# Fitting a nanobody to a helical face of a DinB family protein

The site on this DinB family protein from a Chloroflexota bacterium mixes charged and hydrophobic side chains. Where should a binder pair charges, and where should it cover nonpolar surface?

Target: MTGTVMAEALAHIYTLNHRNALEAVADLDEDKLRWRPPRSNSVAFNLWHIARWADHFQSILSTMTPTLRERIGATPELWTRAGYAAKWGFPQDGLGTVQTGMGMDEDASAKLALPAKPELLHYVTGAFELADRGVRLVRDDDLTQPAELDADRVPWLSSPTQYGTVGIWIATGIRHEARHLGMIEALKGASGLRGTVTV

Starting nanobody: EVQLVESGGGLVQAGGSLRLSCAASGRTFSIWLMGWFRQAPGKERTFVARIHWRYGFKYYADSVKGRFTISRDNAKNTVYLQMNSLKPEDTAIYYCAATDDVEYPDEYDYWGQGTQVTVSS

Backbone model:
């Protein structure tokens, strides 16, 4: 096996989500970042949510197999290591599953005091950088390895083998982040701005 | 190890322009932020601008916003600072800096030797 062709394709698609998310918000002022229609989350919330998932995703990937632990090195979430919840004055509970916003109450998400764009993007780009570094170190031989997950770190699991392989874990990350990128583009359109999804 | 070498400083009249360059060499693959700082005589070093290596996102100190532009050339591993509408207050030694530390993004690990910019009135 030549070692990296499929892994490079997955890494490309995964990291493209991050570039597209940053491009989608590049021209937004603070009002547009925070605008939300009824029963929907803001662009800022969706961007934070993508970054929290990327941060969580990379931390799991970095220890998912002995080979990946050796090559990537165990990489705890930037969110916890750098104390971002405390820096932003976020509560210690009510931030959804593993503090990613997943399952978060709609009224609570609407009231979440996300920081100004420069501070928000400091975390977002750091989380994306860690996730991109990790996924770029994956090789084709890793992709078929069992993805045995710890329920303490992935508490929505119905079984330790729910995702099957490392490759499926990566594909799930691609899918999840792309969904929220689509929500960002839709919110831009709903607020009267041009989206970037057609380009 | 990363080495940074600045160039392009000099003497310029107020209202003029200069372009600083910072060439990075060594293990540049791991760099995620590069930036410019400046130190006026008798003052502490202060932030000027930064750029995310991979994503190109840029951030500027308020005092230079609209006048300075940071950019990079991936092929040359080089970051630029285009300085327009220069003021005497911009007089300083300008330092290029870089970091690969995502946890402490405000603490830059690699520094150039600096290049002098002098703006005469």
């Amino acid at each position: 096996m030549t070692g990296t062709v499929m892994a490079e394709a997955l890494a490309h698609i995964y990291t493209l989500n991050h570039r597209n998310a940053l491009e989608a918000v590049a021209d937004l002022d603070e009002d547009k970042l925070r605008w939300r229609p009824p029963r929907s989350n803001s662009v800022a919330f969706n961007l934070w949510h993508i970054a929290r998932w990327a941060d969580h995703f990379q931390s799991i990937l970095s220890t998912m197999t002995p080979t990946l632990r050796e090559r990537i090195g165990a990489t705890p979430e930037l969110w916890t290591r750098a104390g971002y919840a405390a820096k932003w004055g976020f509560p210690q509970d009510g931030l959804g599953t593993v503090q990613t916003g997943m399952g978060m109450d709609e009224d609570a998400s609407a009231k979440l005091a996300l920081p100004a764009k420069p501070e928000l993007l400091h975390y977002v780009t750091g989380a994306f950088e860690l996730a991109d570094r990790g996924v770029r170190l994956v090789r084709d031989d890793d992709l078929t390895q069992p993805a045995e997950l710890d329920a303490d770190r992935v508490p929505w699991l119905s079984s330790p083998t729910q995702y099957g392989t490392v490759g499926i874990w990566i594909a799930t990350g691609i899918r999840h982040e792309a969904r929220h990128l689509g929500m960002i583009e839709a919110l831009k359109g709903a607020s009267g701005l041009r989206g970037t999804v057609t380009v | 190890e990363v080495q940074l070498v600045e160039s392009g400083g000099g003497l310029v009249q107020a209202g003029g322009s200069l372009r600083l360059s910072c060439a990075a060499s060594g293990r540049t693959f791991s760099i995620w932020l590069m930036g410019w700082f400046r130190q006026a005589p008798g003052k502490e070093r202060t932030f000027v601008a930064r750029i995310h290596w991979r994503y190109g996102f840029k951030y500027y100190a308020d005092s230079v916003k609209g006048r300075f532009t940071i950019s990079r050339d991936n092929a040359k591993n080089t970051v630029y600072l285009q300085m327009n509408s220069l003021k005497p207050e911009d007089t300083a030694i300008y330092y290029c800096a870089a970091t690969d530390d995502v946890e402490y993004p405000d603490e830059y690990d690699y520094w150039g030797q600096g290049t002098q910019v002098t703006v005469s009135s």

Numbering is sequential along each chain, without an antibody scheme. All structures and binding effects here are computed, not measured. Each mutant is made from the incumbent, the best design so far, and compared with it.

## p.Trp32Phe + p.Val102Ile + p.Glu103Tyr

What do these mutations do to affinity?

Prediction: They raise it greatly, and all are carried forward.

In CDR1, Phe32 keeps tryptophan's contacts with target Thr125, Gly126 and Glu129. In CDR3, Ile102 trades target Leu78 for Arg133 while still touching Gly126, Glu129 and Leu130. Tyr103 gives up a salt bridge to target Arg81, but lies against Pro76, Leu78, Arg81 and Leu130 and hydrogen-bonds to the Pro76 backbone. Broader packing may explain the gain, though no mutation is isolated.

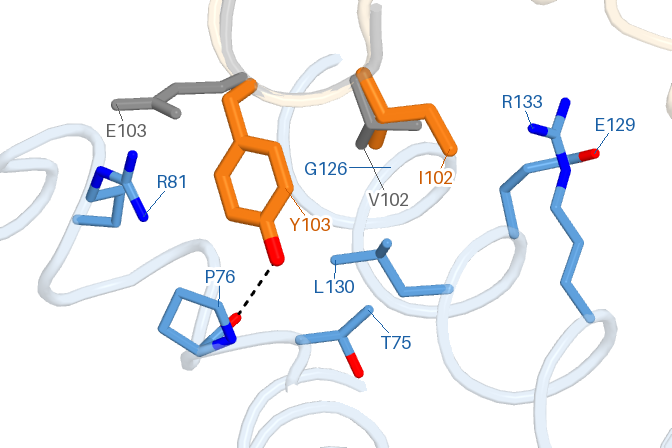
p.Val102Ile + p.Glu103Tyr near target Pro76, Arg81, Leu130 and Arg133, with old side chains gray, new ones orange and target residues blue. Only one of the repeated predictions is pictured each time, with dashes for its possible hydrogen bonds; the text counts only contacts that most of the models share.

## p.Thr99Ser + p.Tyr104Phe

What would you anticipate for binding from this CDR3 pair?

Prediction: An improvement, making this the incumbent.

Neither residue at binder position 99 holds a steady target contact. Position 104 loses its hydroxyl and its hydrogen bond to the target's Arg81 backbone, resting instead on Ala82. That nonpolar pairing may help, but the mutations share the credit.

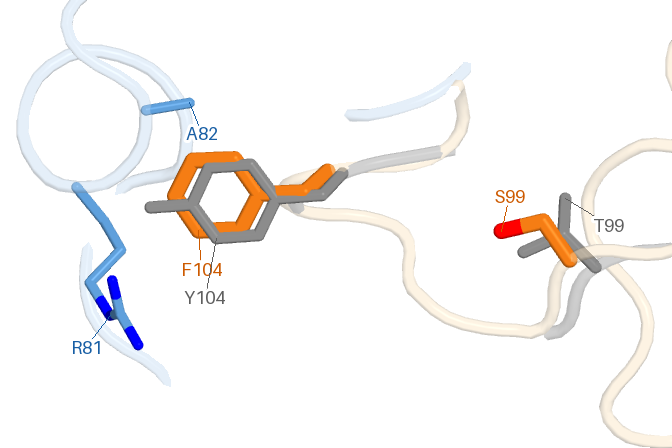
p.Thr99Ser + p.Tyr104Phe with target Arg81 and Ala82.

## p.Arg54Tyr + p.Phe104Val + p.Pro105Phe

How do these mutations affect complex formation?

Prediction: It is disfavoured, and the incumbent stays.

In CDR2, Tyr54 hydrogen-bonds to target Arg136, removing a like-charge pairing but also the salt bridge to Glu129. In CDR3, Val104 no longer reaches target Ala82, while Phe105 touches His122 as proline does. The losses apparently outweigh the gains.

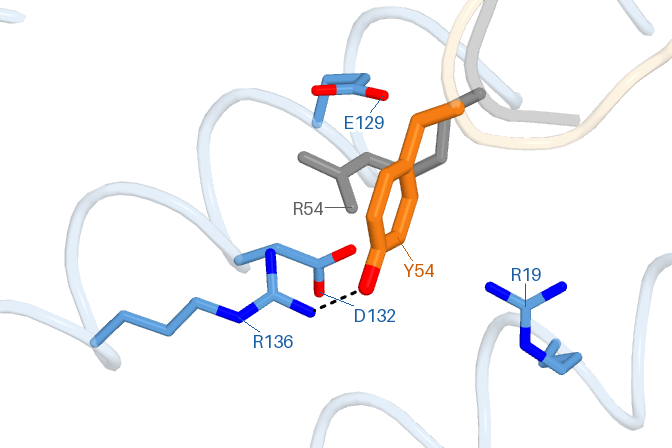
p.Arg54Tyr with target Glu129, Asp132 and Arg136.

## p.Tyr103Arg

How does this mutant's binding compare with the incumbent's?

Prediction: It binds far worse.

No reliable pose emerges. The mutation removes the CDR3 ring that covers target Leu78 and Leu130, and would probably bring a positive charge near Arg81.

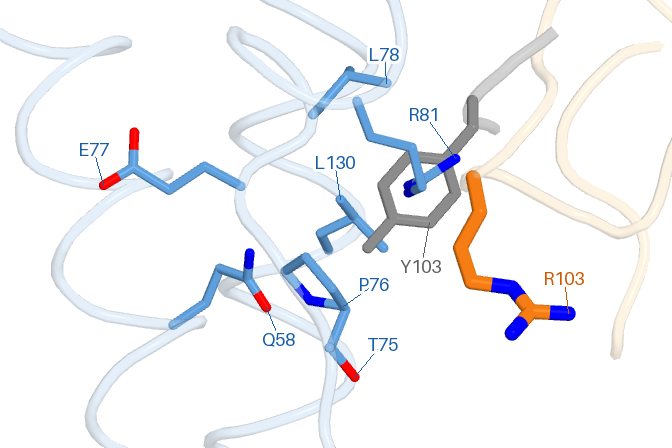
p.Tyr103Arg with target Pro76, Leu78, Arg81 and Leu130.

## p.Tyr103Asp

Does this mutant retain less affinity than the incumbent?

Prediction: Yes, far less.

Asp103 forms a salt bridge with target Arg81 and still touches Leu78, but loses Pro76 and Leu130. Binder His52 also lets go of target His122. With either charge faring badly, tyrosine's broad ring and backbone hydrogen bond appear worth more than an ion pair.

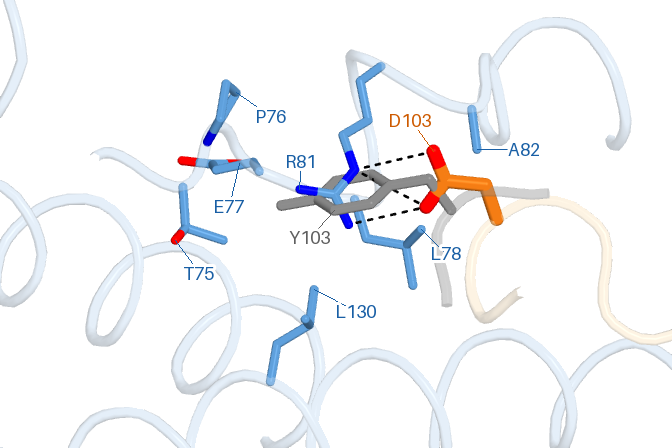
p.Tyr103Asp with target Pro76, Leu78, Arg81 and Leu130.

## p.Ser30Gly + p.Phe32Glu + p.Tyr55Trp

What happens to affinity with these mutations?

Prediction: It falls sharply.

In CDR1, Gly30 loses a backbone hydrogen bond to target Arg133. Glu32 pairs with that arginine, but gives up the ring's packing and sits near the like-charged target Glu129. In CDR2, Trp55 gains target Arg19 but loses Phe128 and the hydrogen bond to Asp132. Any of these could contribute.

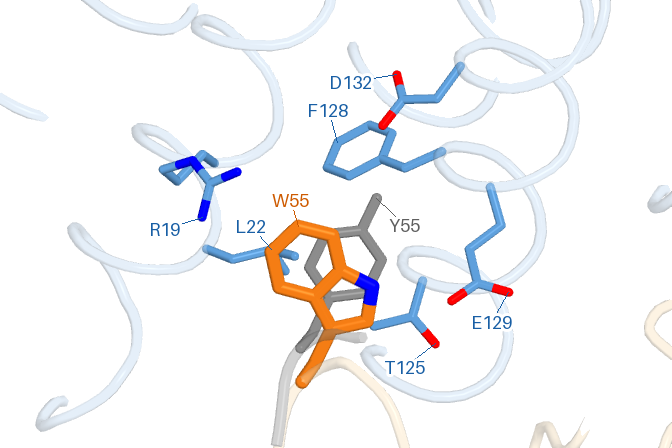
p.Tyr55Trp with target Arg19, Leu22, Phe128 and Asp132.

## p.Leu33Ile + p.Arg50His + p.Ile102Glu

What outcome for binding would you expect here?

Prediction: A steep decline.

In the incumbent, Leu33 (CDR1) and Arg50 (CDR2) both touch target His122. The mutant has no dependable pose, so explanations are tentative, but Glu102 would replace a hydrophobic side chain with an acid beside target Glu129 and Leu130.

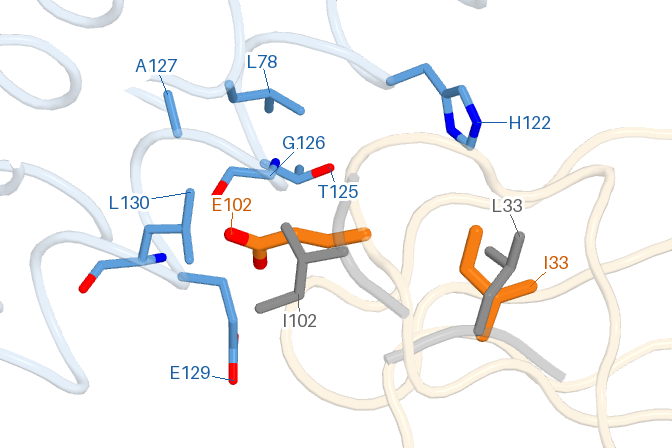
p.Leu33Ile + p.Ile102Glu laid onto the incumbent's pose, with target His122, Glu129 and Leu130.

## p.Phe29Ile + p.Tyr55Leu + p.Pro105Val

What is the effect on complex formation?

Prediction: It is disfavoured.

CDR1 position 29 only grazes target Arg133 either way, and Val105 keeps its His122 contact. Leu55 still covers target Leu22, Thr125 and Phe128 but cannot hydrogen-bond to Asp132. That may matter, as may binder Phe104 leaving target Ala82.

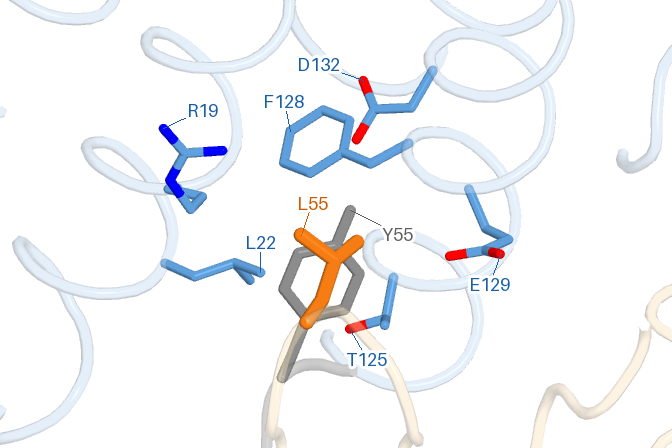
p.Tyr55Leu with target Leu22, Thr125, Phe128 and Asp132.

## p.Phe32Val + p.Pro105Val

How does this mutant bind relative to the incumbent?

Prediction: It binds worse.

Val105 again touches target His122. Val32 merely brushes target Arg133, seemingly too small to cover Thr125, Gly126 and Glu129 as phenylalanine does. Binder Ser30 and His52 also lose hydrogen bonds, to target Arg133 and His122 respectively.

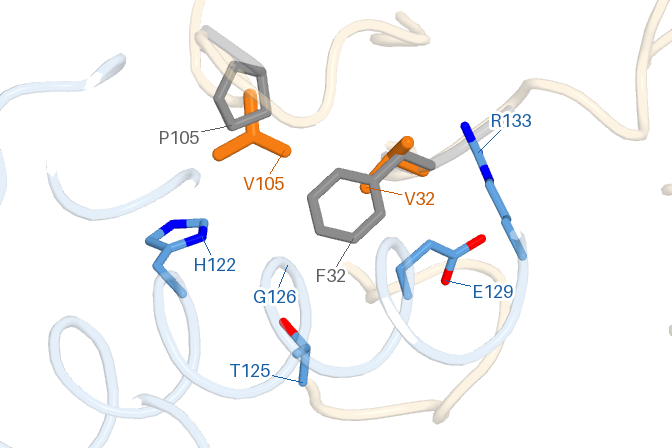
p.Phe32Val + p.Pro105Val with target His122, Thr125, Gly126 and Glu129.

## p.Phe29Trp + p.Ile102Asp

Is less affinity retained with this pair?

Prediction: Yes, much less.

The complex cannot be modelled with confidence. Binder Phe29 contributes little direct contact, so suspicion falls on another acid replacing Ile102 near target Glu129, although the bulkier Trp29 could also disturb CDR1.

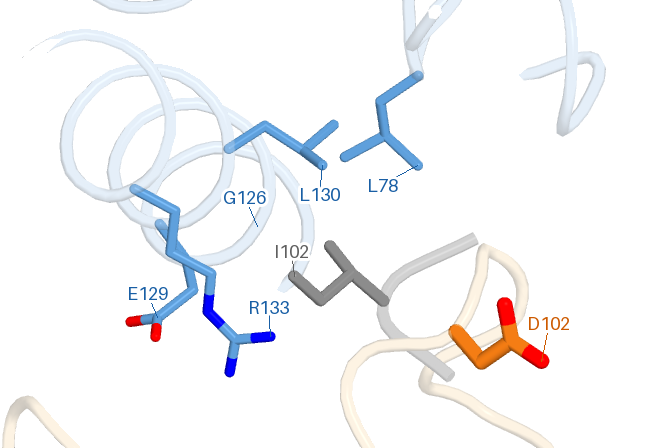
p.Ile102Asp laid onto the incumbent's pose, with target Gly126, Glu129, Leu130 and Arg133.

## p.Ile102Gly

What does this mutation do to affinity?

Prediction: It reduces it greatly.

Again the pose is uncertain. Glycine adds no charge, so repulsion is not needed for a large loss here. Isoleucine's hydrophobic bulk against target Gly126 and Leu130 probably matters in itself, and glycine may also loosen CDR3.

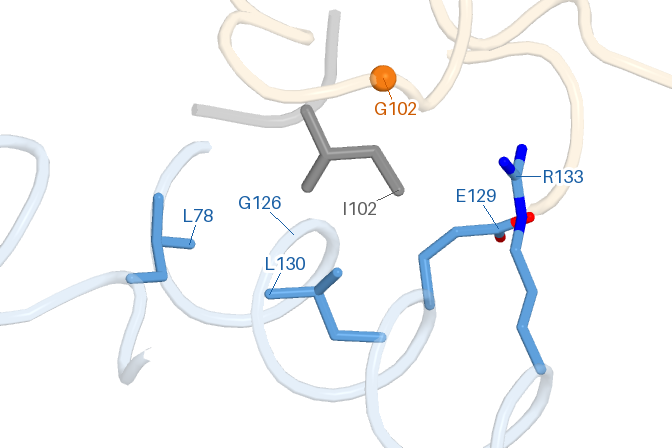
p.Ile102Gly laid onto the incumbent's pose, with target Gly126, Glu129, Leu130 and Arg133.

## p.Leu33Gln

What would you anticipate for binding from this CDR1 mutation?

Prediction: A decline.

Leucine sits against target His122, whereas polar glutamine hardly reaches it. Binder Arg50 and His52 also stop packing there, and Asp106 loses its hydrogen bond. Leu33 may help organise this whole cluster.

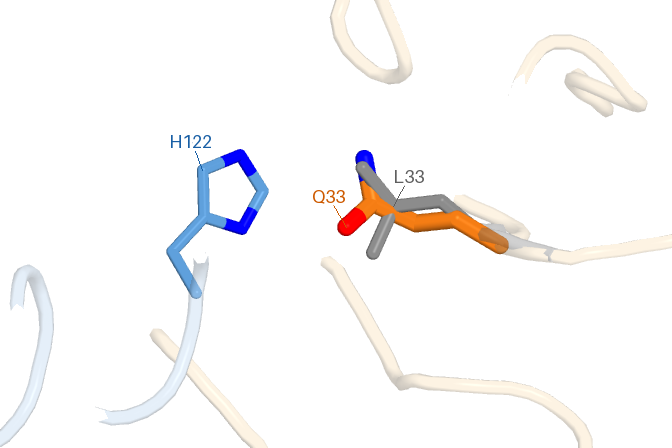
p.Leu33Gln with target His122.

## p.Ser30Thr + p.Tyr55Lys + p.Tyr103Val

How does complex formation respond to these mutations?

Prediction: It is strongly disfavoured.

No trustworthy pose is found. The binder loses the tyrosines that reach target Asp132 and Pro76, along with their ring surfaces. That seems a likelier cause than the conservative change at Ser30, but the effects cannot be separated.

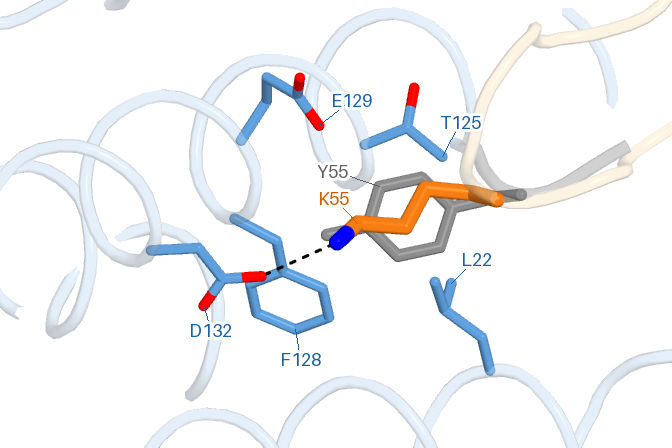
p.Tyr55Lys with target Leu22, Phe128 and Asp132.

## p.Phe57Val

How does this CDR2 mutant compare with the incumbent in binding?

Prediction: It binds better and becomes the incumbent.

Val57 keeps target Leu121 and Thr125 but gives up Leu22 and Ala26. Meanwhile, binder Tyr55 gains target His18 and Arg19. The smaller side chain may give its neighbour room to settle.

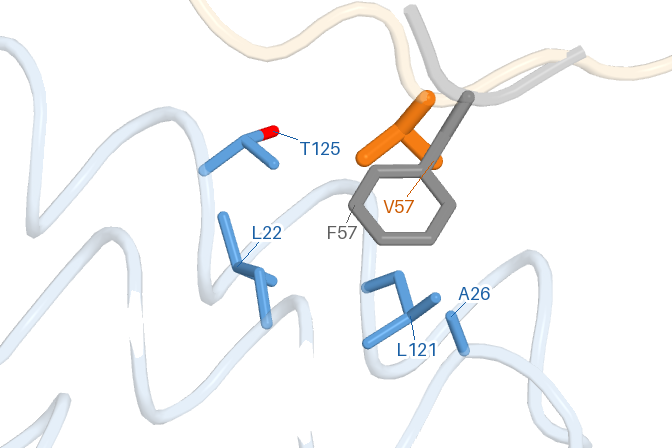
p.Phe57Val with target Leu22, Ala26, Leu121 and Thr125.

## p.Phe32Tyr + p.Tyr55Gly

Does this mutant hold less affinity than the incumbent?

Prediction: Yes, far less.

Tyr32 gains a hydrogen bond to the target's Gly126 backbone but loses Thr125. Gly55 keeps only a faint contact with target Leu22, abandoning His18, Arg19, Phe128 and Asp132. Removing that ring is the likelier cause, though Tyr32 is not tested alone.

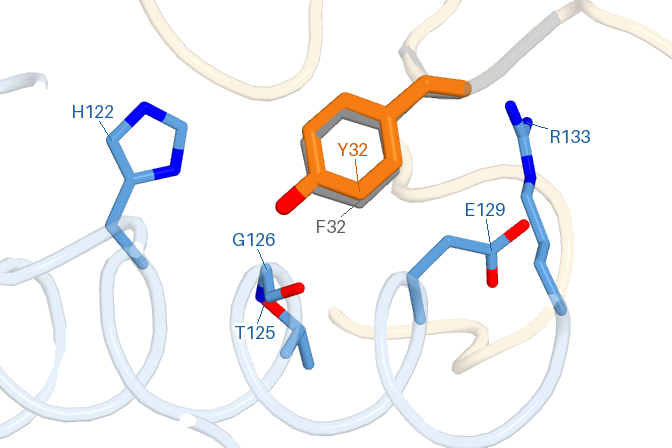
p.Phe32Tyr with target Thr125, Gly126 and Glu129.

## p.Phe32Gln

What does this substitution do to affinity?

Prediction: It reduces it.

Gln32 only skims target Glu129, leaving Thr125 and Gly126. Binder Tyr55 gains a hydrogen bond to the target's Phe128 backbone, but Ser30 loses Arg133 and Leu33 loses His122. A flat ring at position 32 seems to seat CDR1 better than a flexible polar chain.

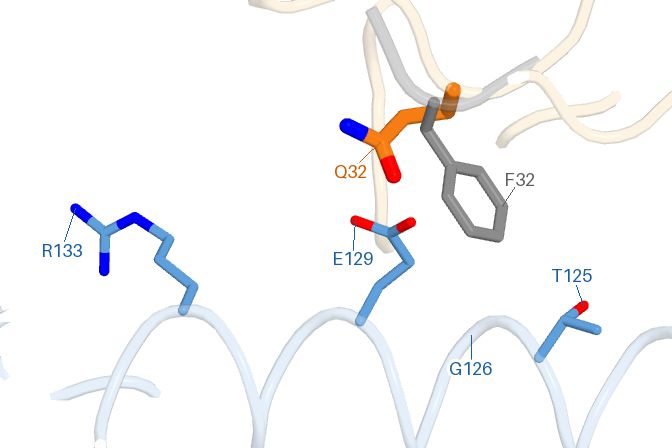
p.Phe32Gln with target Thr125, Gly126, Glu129 and Arg133.

## What this target wants

The best design carries p.Trp32Phe + p.Phe57Val + p.Thr99Ser + p.Val102Ile + p.Glu103Tyr + p.Tyr104Phe. It has a confidently modelled interface and is predicted to bind far better than the starting nanobody.

Final nanobody: EVQLVESGGGLVQAGGSLRLSCAASGRTFSIFLMGWFRQAPGKERTFVARIHWRYGVKYYADSVKGRFTISRDNAKNTVYLQMNSLKPEDTAIYYCAASDDIYFPDEYDYWGQGTQVTVSS

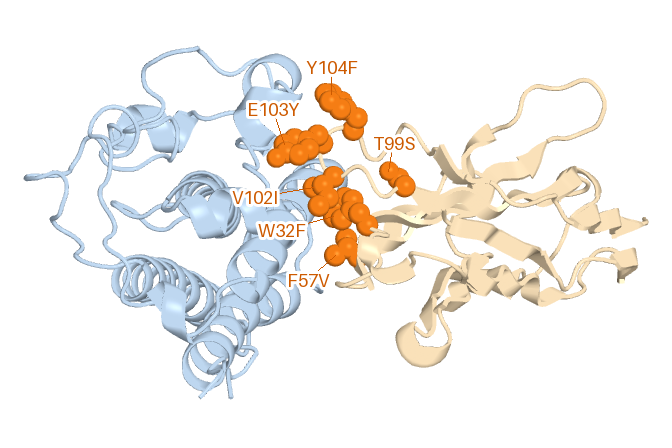
The whole final complex, with the target pale blue, the binder pale orange and side chains that differ from the start as orange spheres.

The predictions favour hydrophobic cover of the target helix running from His122 to Leu130. Binder Ile102 supplies aliphatic bulk, Phe32 a flat ring, and Leu33 a nonpolar contact with His122. On the flanks they favour tyrosines that both pack and hydrogen-bond: Tyr103 at target Pro76, Leu78 and Arg81, and Tyr55 at Leu22, Phe128 and Asp132. Valine suits binder position 57 better than phenylalanine. Support for Tyr55, Phe104 and the Arg54 salt bridge comes only from combined mutations.

The predictions argue against glycine or acids at binder position 102, either charge at 103, glutamine at 32 or 33, and loss of Tyr55. Despite the target's many charges, mutants that trade a well-seated ring for a salt bridge are predicted to bind far worse.